Designing a minibinder against a DUF2141 protein

A phenylalanine in a loop rich in glycine and proline marks one end of the binding site on this target, a DUF2141 domain-containing protein from Puniceispirillum. The starting binder has 69 residues, with a short strand and two helices. All structures and binding effects here are inferred by computation, not observed.

Target sequence: MEQHLRFRTRLLIRIFLASTMVALATHYASAADLTIHVINENNSSGVAFISVQPASEANSFPRGKAIYNKKMAMIPHSKAKFTIKDIPSGAYAVSAFLDINNNQKLDMNLIGAPTEPYGFSNDARGLFGPPEFTDAAFIIKKDTMRNRHTIKIY

Starting binder: QEVDDVELFIDPDDPNYEEELRLLEEARKRLENYPDDAESPGFVAFRRAMARWQRLARGEDDDDDDEAA

In silico complex, binder last:
Amino acid sequence: MEQHLRFRTRLLIRIFLASTMVALATHYASAADLTIHVINENNSSGVAFISVQPASEANSFPRGKAIYNKKMAMIPHSKAKFTIKDIPSGAYAVSAFLDINNNQKLDMNLIGAPTEPYGFSNDARGLFGPPEFTDAAFIIKKDTMRNRHTIKIY
Amino acid sequence: QEVDDVELFIDPDDPNYEEELRLLEEARKRLENYPDDAESPGFVAFRRAMARWQRLARGEDDDDDDEAA
Repeated sequence: MEQHLRFRTRLLIRIFLASTMVALATHYASAADLTIHVINENNSSGVAFISVQPASEANSFPRGKAIYNKKMAMIPHSKAKFTIKDIPSGAYAVSAFLDINNNQKLDMNLIGAPTEPYGFSNDARGLFGPPEFTDAAFIIKKDTMRNRHTIKIY
Repeated sequence: QEVDDVELFIDPDDPNYEEELRLLEEARKRLENYPDDAESPGFVAFRRAMARWQRLARGEDDDDDDEAA
């Protein structure tokens, strides 16, 4: 009986401490809304694939784990937007491509560069490869209702 | 996280309005055929393509890693 009670007490303390740690983490990490404006500057229609990656994935950008993925229909020279609510404040980057031939792939040429339209936040482009996270990164802040960032697909 | 619906802007006064509507409906039909419940193959393929591009840009061999290939 007492051993079971002490075990339950230790388990409840661990759960309480874990809940306190989570509450403190969420208390330090404020959240805000993120509006992403997507501009298709290409002369093709298709399905855009859009990924949002946090700073915790910076070393693996743009191949890292996304906190949010979105698919949307786009037409030539079109503009669209969507809003992601309750994103923790911090640094993020967006990557996107337009699947124009309905194969759900980013088509690449023989030297490994994309042949389908793509884009990154801040209009970031790498010299010989994809850009670094720091070039594409932007900050989401709690105190602004207008975390608005544009990605151009071309 | 909650996400508002996508807002795509088509100007009804644009002379190309009817063609833009047709293209949009075609693209929406393509989108309806894409998987919704699991991570779409397009996101997986994008990550693999980016990993290969990064390796080639760094002058490494085109030797795909495990899950990225």

Each step alters the incumbent, the best design so far. Changed residues always belong to the binder, and the partners they touch belong to the target.

Step 1. Problem: Leu24 touches target Ile75, Glu39 has no steady partner, and Phe43 lies against Phe49, Ile50 and Asn69 through Lys71. What does Leu24Ala + Glu39Trp + Phe43Leu do? Solution: The set is predicted to be damaging, so the starting design stays. The variant cannot be placed reliably on the target. Shrinking two hydrophobic contact residues may be responsible, but their effects cannot be separated from the tryptophan's.

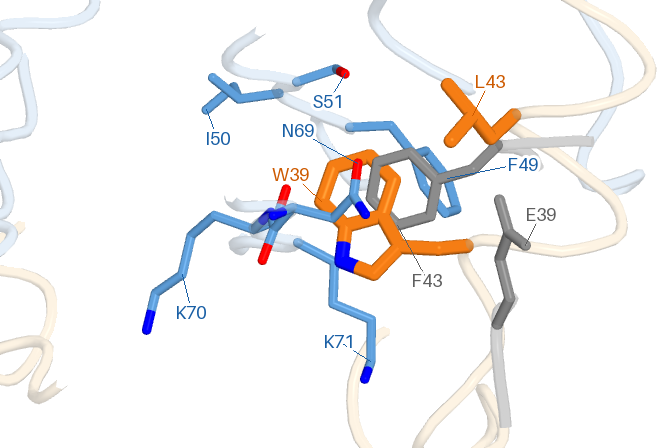
Phe43Leu and Glu39Trp near target Phe49, Ile50 and Asn69 through Lys71, with old side chains gray, new ones orange and target residues blue. Dashes in these pictures mark polar contacts in a single prediction; the text goes by what most predictions agree on, which may be fewer bonds.

Step 2. Problem: Asp4 pairs its backbone with target Thr83 and forms a salt bridge to Lys85, while Ile10 touches Ile75. How does Asp4Ser + Ile10Ser fare? Solution: It is a poorer predicted binder and is dropped. Neither serine holds a steady contact, and binder Glu7 loses its salt bridge to target Lys81. The segment running along the target's strand seems to loosen.

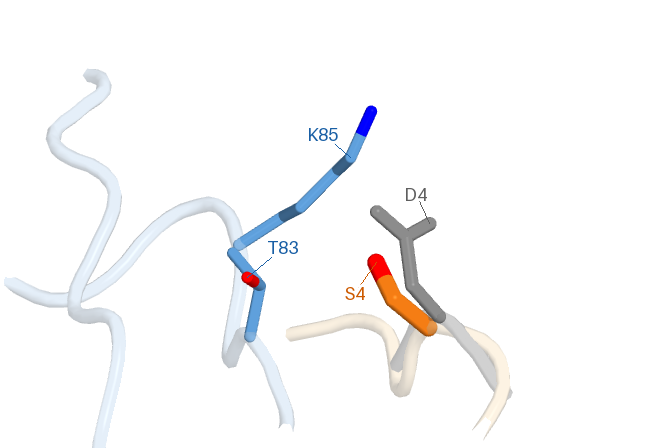
Asp4Ser beside target Thr83 and Lys85.

Step 3. Problem: Asp4 engages target Thr83 and Lys85, Glu20 in the first helix touches Ile75, and Ala38 has no steady partner. What follows from Asp4Ser + Glu20Arg + Ala38Glu? Solution: The combination is predicted to be advantageous and becomes the incumbent. Ser4 keeps the backbone pairing and adds a hydrogen bond to the Thr83 backbone. Arg20 retains Ile75 and bonds to the backbone of target Pro76 and His77, plausibly because its long side chain brings donors to loop carbonyls. Glu38 finds no partner. Ser4 also appeared in step 2, so its surroundings evidently matter.

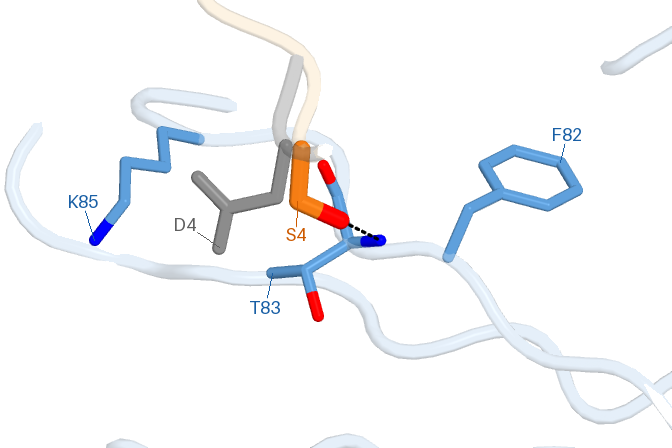
Asp4Ser with target Phe82, Thr83 and Lys85.

Step 4. Problem: Gln1 rests on target Ile84, and Glu2 pairs its backbone with Lys85. Does Gln1Glu + Glu2Tyr alter the prediction? Solution: The pair is predicted to be tolerated, without displacing the incumbent. Glu1 hydrogen-bonds to target Tyr68, and Tyr2 keeps the Lys85 pairing, which needs no particular side chain.

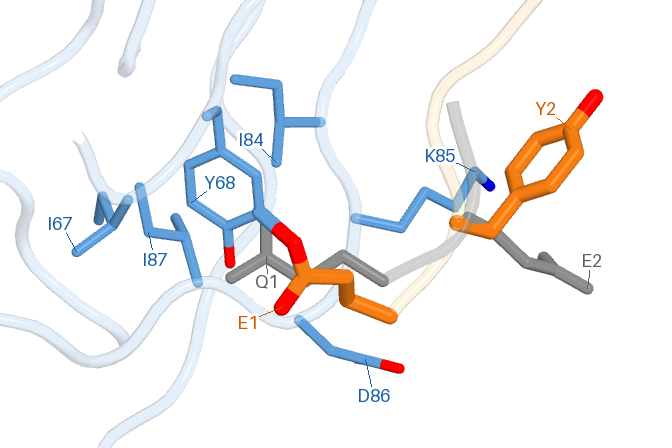
Gln1Glu and Glu2Tyr near target Tyr68, Ile84 and Lys85.

Step 5. Problem: Leu23 sits against target Ile75, and Arg52 only grazes Leu110 and Gly112. What comes of Leu23His + Arg52Phe? Solution: These changes are predicted to destabilize the complex and are discarded. Phe52 meets Gly112, but His23 hardly reaches Ile75, and binder Arg20 loses its bond to target His77. A polar ring probably covers the isoleucine less well than leucine does.

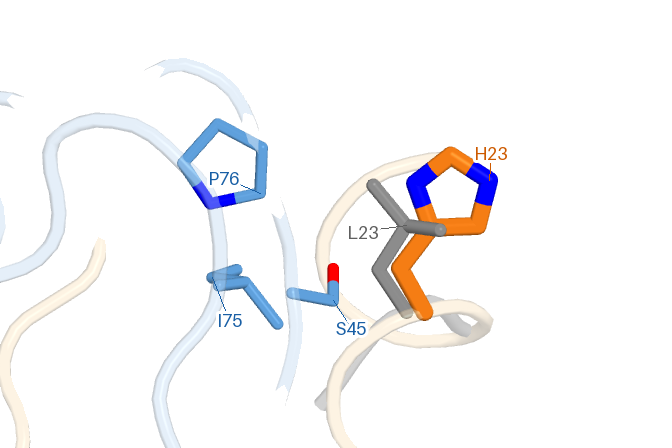
Leu23His near target Ser45, Ile75 and Pro76.

Step 6. Problem: Gln1 contacts target Ile84, while Arg20 touches Ile75 and bonds to the Pro76 and His77 backbone. How does Gln1Trp + Arg20Val compare? Solution: It is a far poorer predicted binder and is dropped. Trp1 spreads over target Ile67, Ile84 and Asp86 through Pro88. Val20 keeps Ile75 but has no side-chain donor for the loop. The lost bonds may outweigh the new surface, though the tryptophan could itself be harmful.

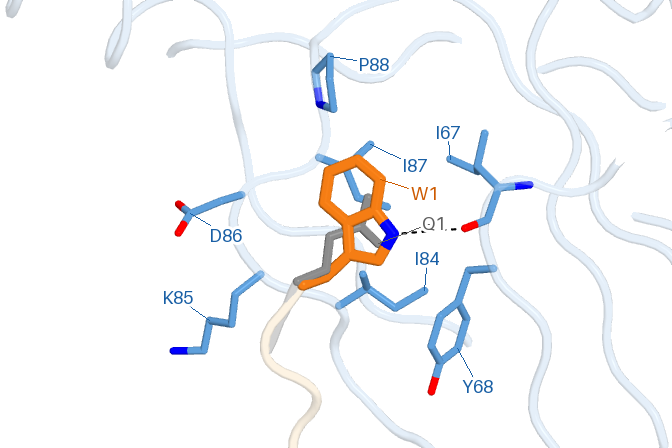
Gln1Trp with target Ile67, Ile84 and Asp86 through Pro88.

Step 7. Problem: Glu7 pairs with target Lys81, Pro35 bonds through its backbone to Lys71, and Ala57 touches Phe128. What is the effect of Glu7Arg + Pro35Ile + Ala57Asn? Solution: The predicted effect is damaging, and the incumbent stands. Arg7 keeps the pairing but puts a positive charge beside a lysine, and Ile35 loses Lys71. Asn57 gains a bond to the Phe128 backbone, while binder Gln54 loses its bonds to target Phe61 and Arg63. Any of these shifts could contribute.

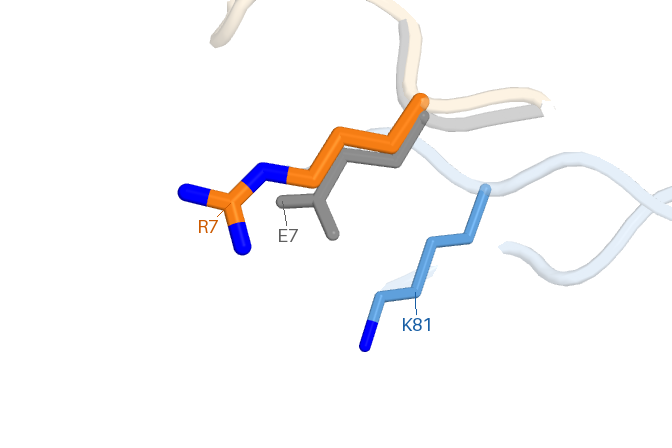
Glu7Arg beside target Lys81.

Step 8. Problem: Ser4 hydrogen-bonds to target Thr83, and the Pro35 backbone to Lys71. What happens with Ser4Asp + Pro35Asn? Solution: Predicted binding is poorer, so neither change is kept. Asp4 touches Thr83 without the hydrogen bonds, whereas Asn35 preserves the Lys71 bond. The contacts point to position 4, although losing proline's rigidity may also cost something.

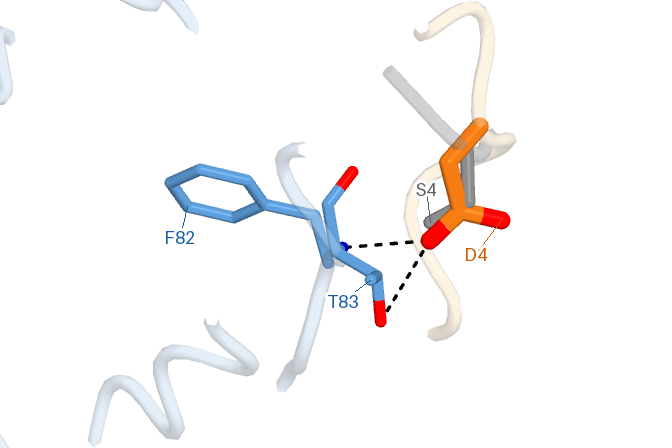
Ser4Asp next to target Phe82 and Thr83.

Step 9. Problem: Val3 touches target Tyr68 and Ile84, and Leu8 in the binder's strand touches Met74, Ser78 and Ala80. How does Val3Ile + Leu8Tyr perform? Solution: The pair is predicted to stabilize the complex and is carried forward. Ile3 lies against target Lys70, Phe82 and Ile84. Tyr8 contacts Ala73 and Ala80 and hydrogen-bonds to the Ala73 backbone. Both larger side chains probably fill space along the target's sheet, and neither can be credited alone.

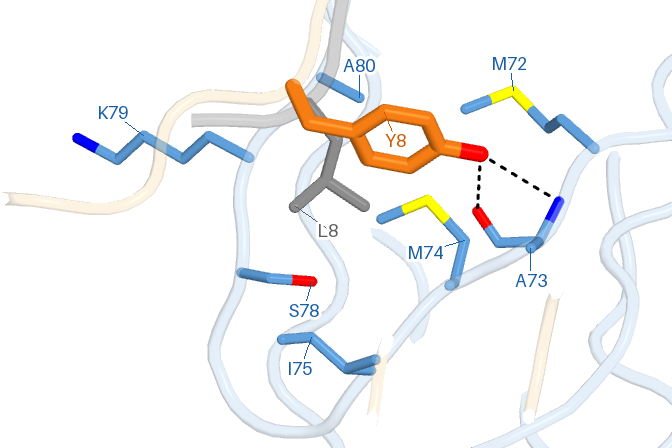
Leu8Tyr among target Ala73, Met74, Ser78 and Ala80.

Step 10. Problem: Glu2 pairs with the backbone of target Lys85, and Val6 touches Met72. What does Glu2Asn + Val6Pro bring? Solution: The predicted result is neutral, and the incumbent remains. Asn2 keeps the pairing, and Pro6 still meets Met72, suggesting that either compact nonpolar residue serves there.

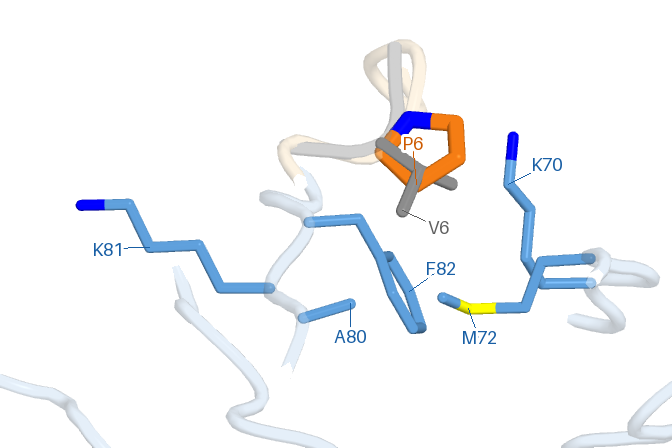
Val6Pro near target Met72 and Phe82.

Step 11. Problem: Gln1 now touches target Tyr68, Ser4 bonds to Thr83, and Ala27 faces Ala73. Where does Gln1Tyr + Ser4Asn + Ala27Leu lead? Solution: It is predicted to be severely damaging and is discarded. Leu27 reaches target Gly46 as well as Ala73, but Tyr1 and Asn4 have no steady partners. Binder Glu2 loses Lys85, and Ile3 loses Phe82 and Ile84. The binder's N-terminus appears to peel away, whether through its own changes or crowding by the leucine.

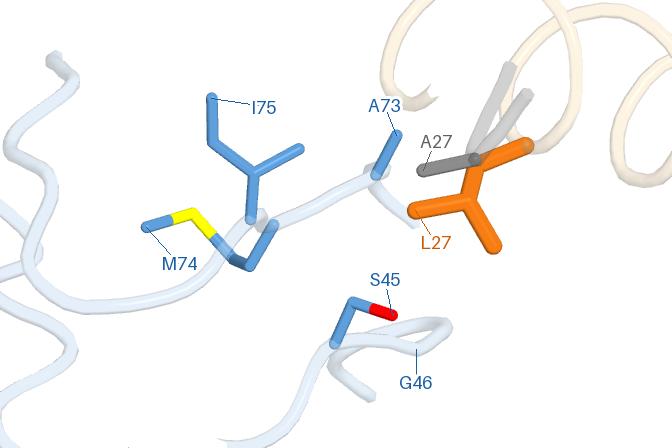
Ala27Leu near target Gly46 and Ala73.

Step 12. Problem: Ser4 bonds to target Thr83, and Tyr8 to the Ala73 backbone. What is expected of Ser4Gln + Tyr8Met? Solution: This variant is a poorer predicted binder and is not kept. Met8 takes up the old leucine's contacts, with no hydroxyl to offer Ala73. Gln4 has no steady partner, and binder Ile3 again loses target Phe82 and Ile84. Serine's small size may help this segment lie close.

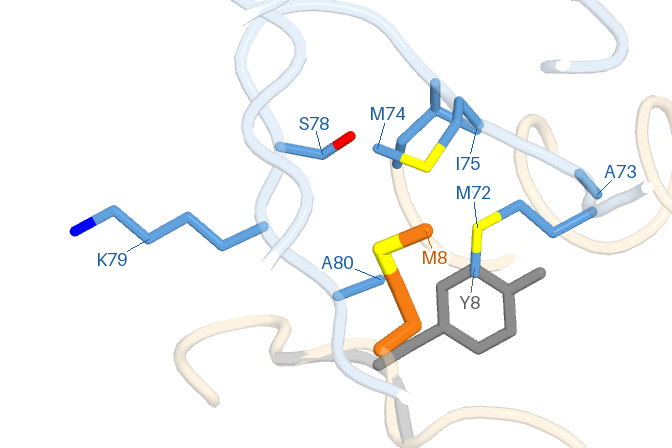
Tyr8Met among target Ala73, Met74, Ser78 and Ala80.

Step 13. Problem: Glu2 pairs with target Lys85, and Met50 in the second helix touches Pro62 and Arg63. How does Glu2Leu + Met50Val turn out? Solution: The pair is predicted to destabilize the complex and is dropped. Both residues keep their partners, though binder Ala51 loses target Arg63, so contacts explain little. Since position 2 has accepted other changes, the likelier cause is valine, which is shorter than methionine and less suited to a helix.

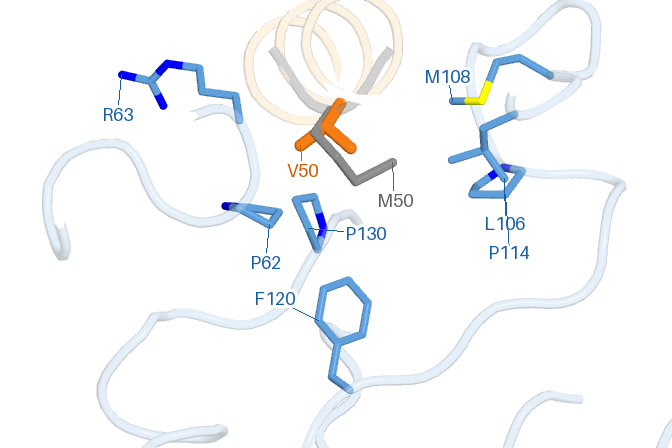
Met50Val near target Pro62, Arg63 and Pro130.

Step 14. Problem: Phe9 pairs with target Lys79, and Leu31 nestles against Val47, Lys71 and Met72. What results from Phe9Gln + Leu31Trp? Solution: The changes are predicted to be damaging, leaving the incumbent in place. Gln9 keeps the pairing, and Trp31 adds target Ala73. However, binder Tyr34 loses target Val47, Phe49 and Asp99, perhaps displaced by the bulky indole.

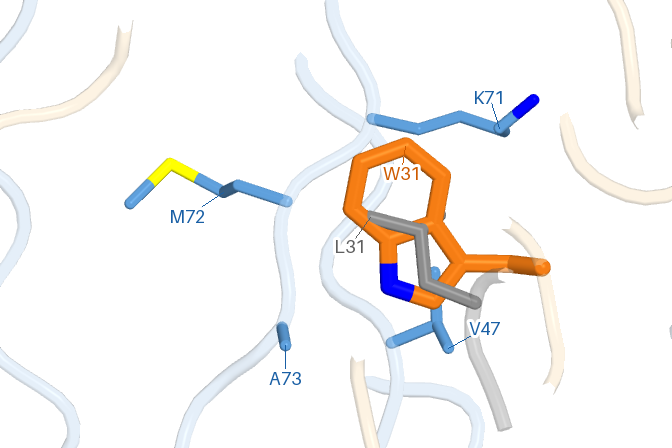
Leu31Trp against target Val47, Lys71, Met72 and Ala73.

Step 15. Problem: Arg28 only brushes target Ala73, and Ser40 is at the fringe of Phe49, Lys71 and Gln104. What does Arg28Glu + Ser40Gly do? Solution: It is predicted to be tolerated but is not adopted. Glu28 stays marginal and Gly40 has no steady contact, while binder Glu38 and Glu39 gain bonds to target Asn69. Both changed positions seem peripheral.

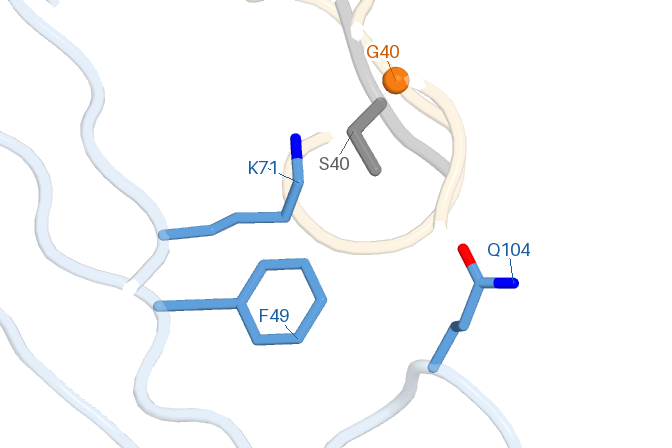
Ser40Gly near target Phe49, Lys71 and Gln104.

Step 16. Problem: Glu2 pairs with target Lys85, and Leu24 touches Ile75. Tyr34 contacts Val47, Phe49, Lys71 and Gln104 and bonds to Asp99 and Asn102. How does Glu2Lys + Leu24Lys + Tyr34Arg fare? Solution: Predicted binding is about unchanged, and the incumbent stays. Both lysines keep the old contacts, while Arg34 retains only a backbone bond to Lys71. New contacts, including binder Arg30 with target Ile100, may compensate. Losing the tyrosine's contacts is therefore an incomplete explanation for step 14.

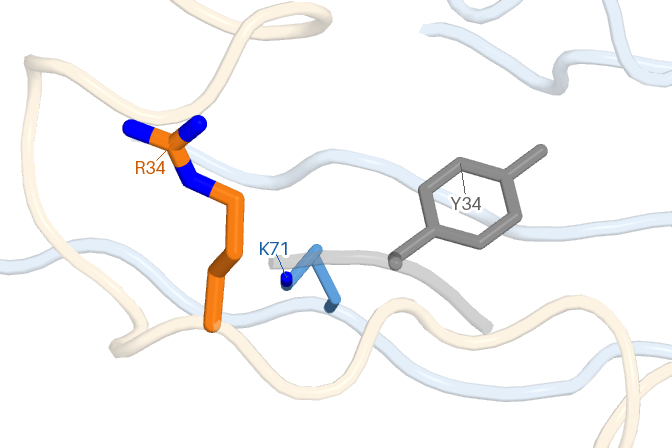
Tyr34Arg beside target Lys71, with the old binder overlaid on the new pose.

Step 17. Problem: Phe9 pairs with target Lys79. Trp53 lies among Met108, Gly112 through Pro114, Tyr118, Gly129 and Pro130 and bonds to the Phe128 backbone. What follows from Phe9Asp + Trp53Ile? Solution: The variant is a poorer predicted binder and is discarded. Asp9 keeps the pairing, but Ile53 reaches only Met108, Pro114 and Gly129 and cannot replace the indole's hydrogen bond. An underfilled pocket is a likely cause, although both variants lacking Phe9 fare worse.

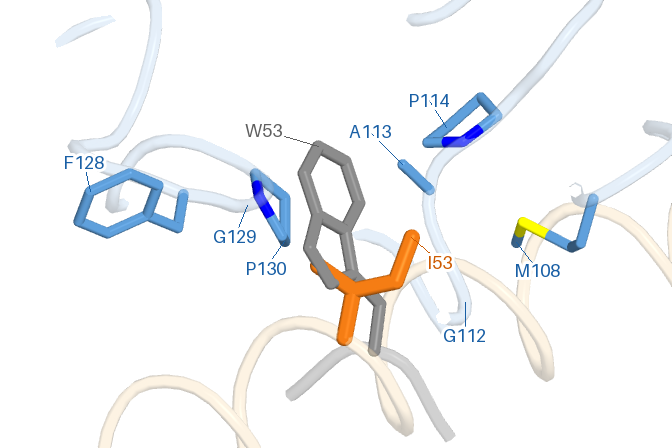
Trp53Ile among target Met108, Pro114 and Phe128 through Pro130.

Step 18. Problem: Ala45 touches target Lys105, while Gln54 bonds to Arg63 and the Phe61 backbone and touches Pro130. What comes of Ala45Ser + Gln54Glu? Solution: The pair is predicted to be advantageous and becomes the incumbent. Ser45 adds a hydrogen bond to the target's Leu106 backbone, and Glu54 gives up Phe61 but forms a salt bridge with Arg63. Binder Phe46 also gains target Pro62 and Phe120. Together, the polar links may seat the second helix more closely.

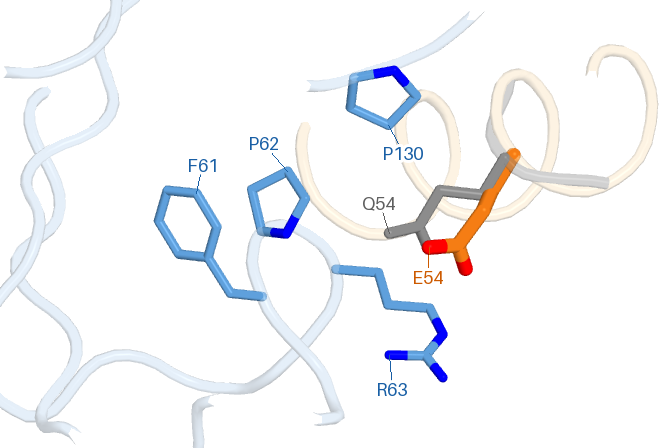
Gln54Glu with target Phe61, Pro62, Arg63 and Pro130.

The best design overall carries Val3Ile + Asp4Ser + Leu8Tyr + Glu20Arg + Ala38Glu + Ala45Ser + Gln54Glu. It is a far better predicted binder than the start, with a confidently modelled interface.

Final binder: QEISDVEYFIDPDDPNYEERLRLLEEARKRLENYPDDEESPGFVSFRRAMARWERLARGEDDDDDDEAA

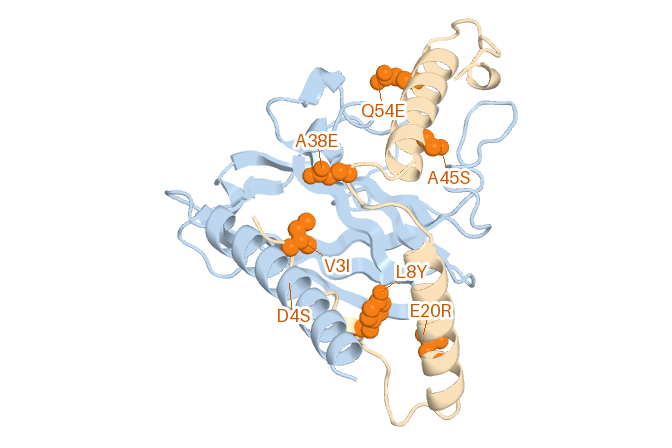
The final complex, with the target pale blue, the binder pale orange and side chains that differ from the start as orange spheres.

The predictions favor a binder that pairs its backbone along target Lys79 through Lys85, with a branched hydrophobic residue at binder position 3, serine at 4, an acid at 7 and aromatics at 8 and 9. In the first helix, they favor arginine at 20 for the target's Pro76 and His77 backbone, and leucines at 23 and 31. In the second, Phe43, Phe46, Met50 and Trp53 supply hydrophobic bulk, though Phe46 is never varied, flanked by a hydroxyl at 45 and an acid at 54 facing target Arg63. Positions 2, 6, 28 and 40 appear permissive, and even Tyr34 is replaceable in one combination.

Because the changes come in groups, the warnings are inferences too. The predictions disfavor large aromatics at binder position 1, bigger side chains at 4, tryptophan at 31, replacing Pro35, and shrinking the residues at 20, 43, 50 or 53.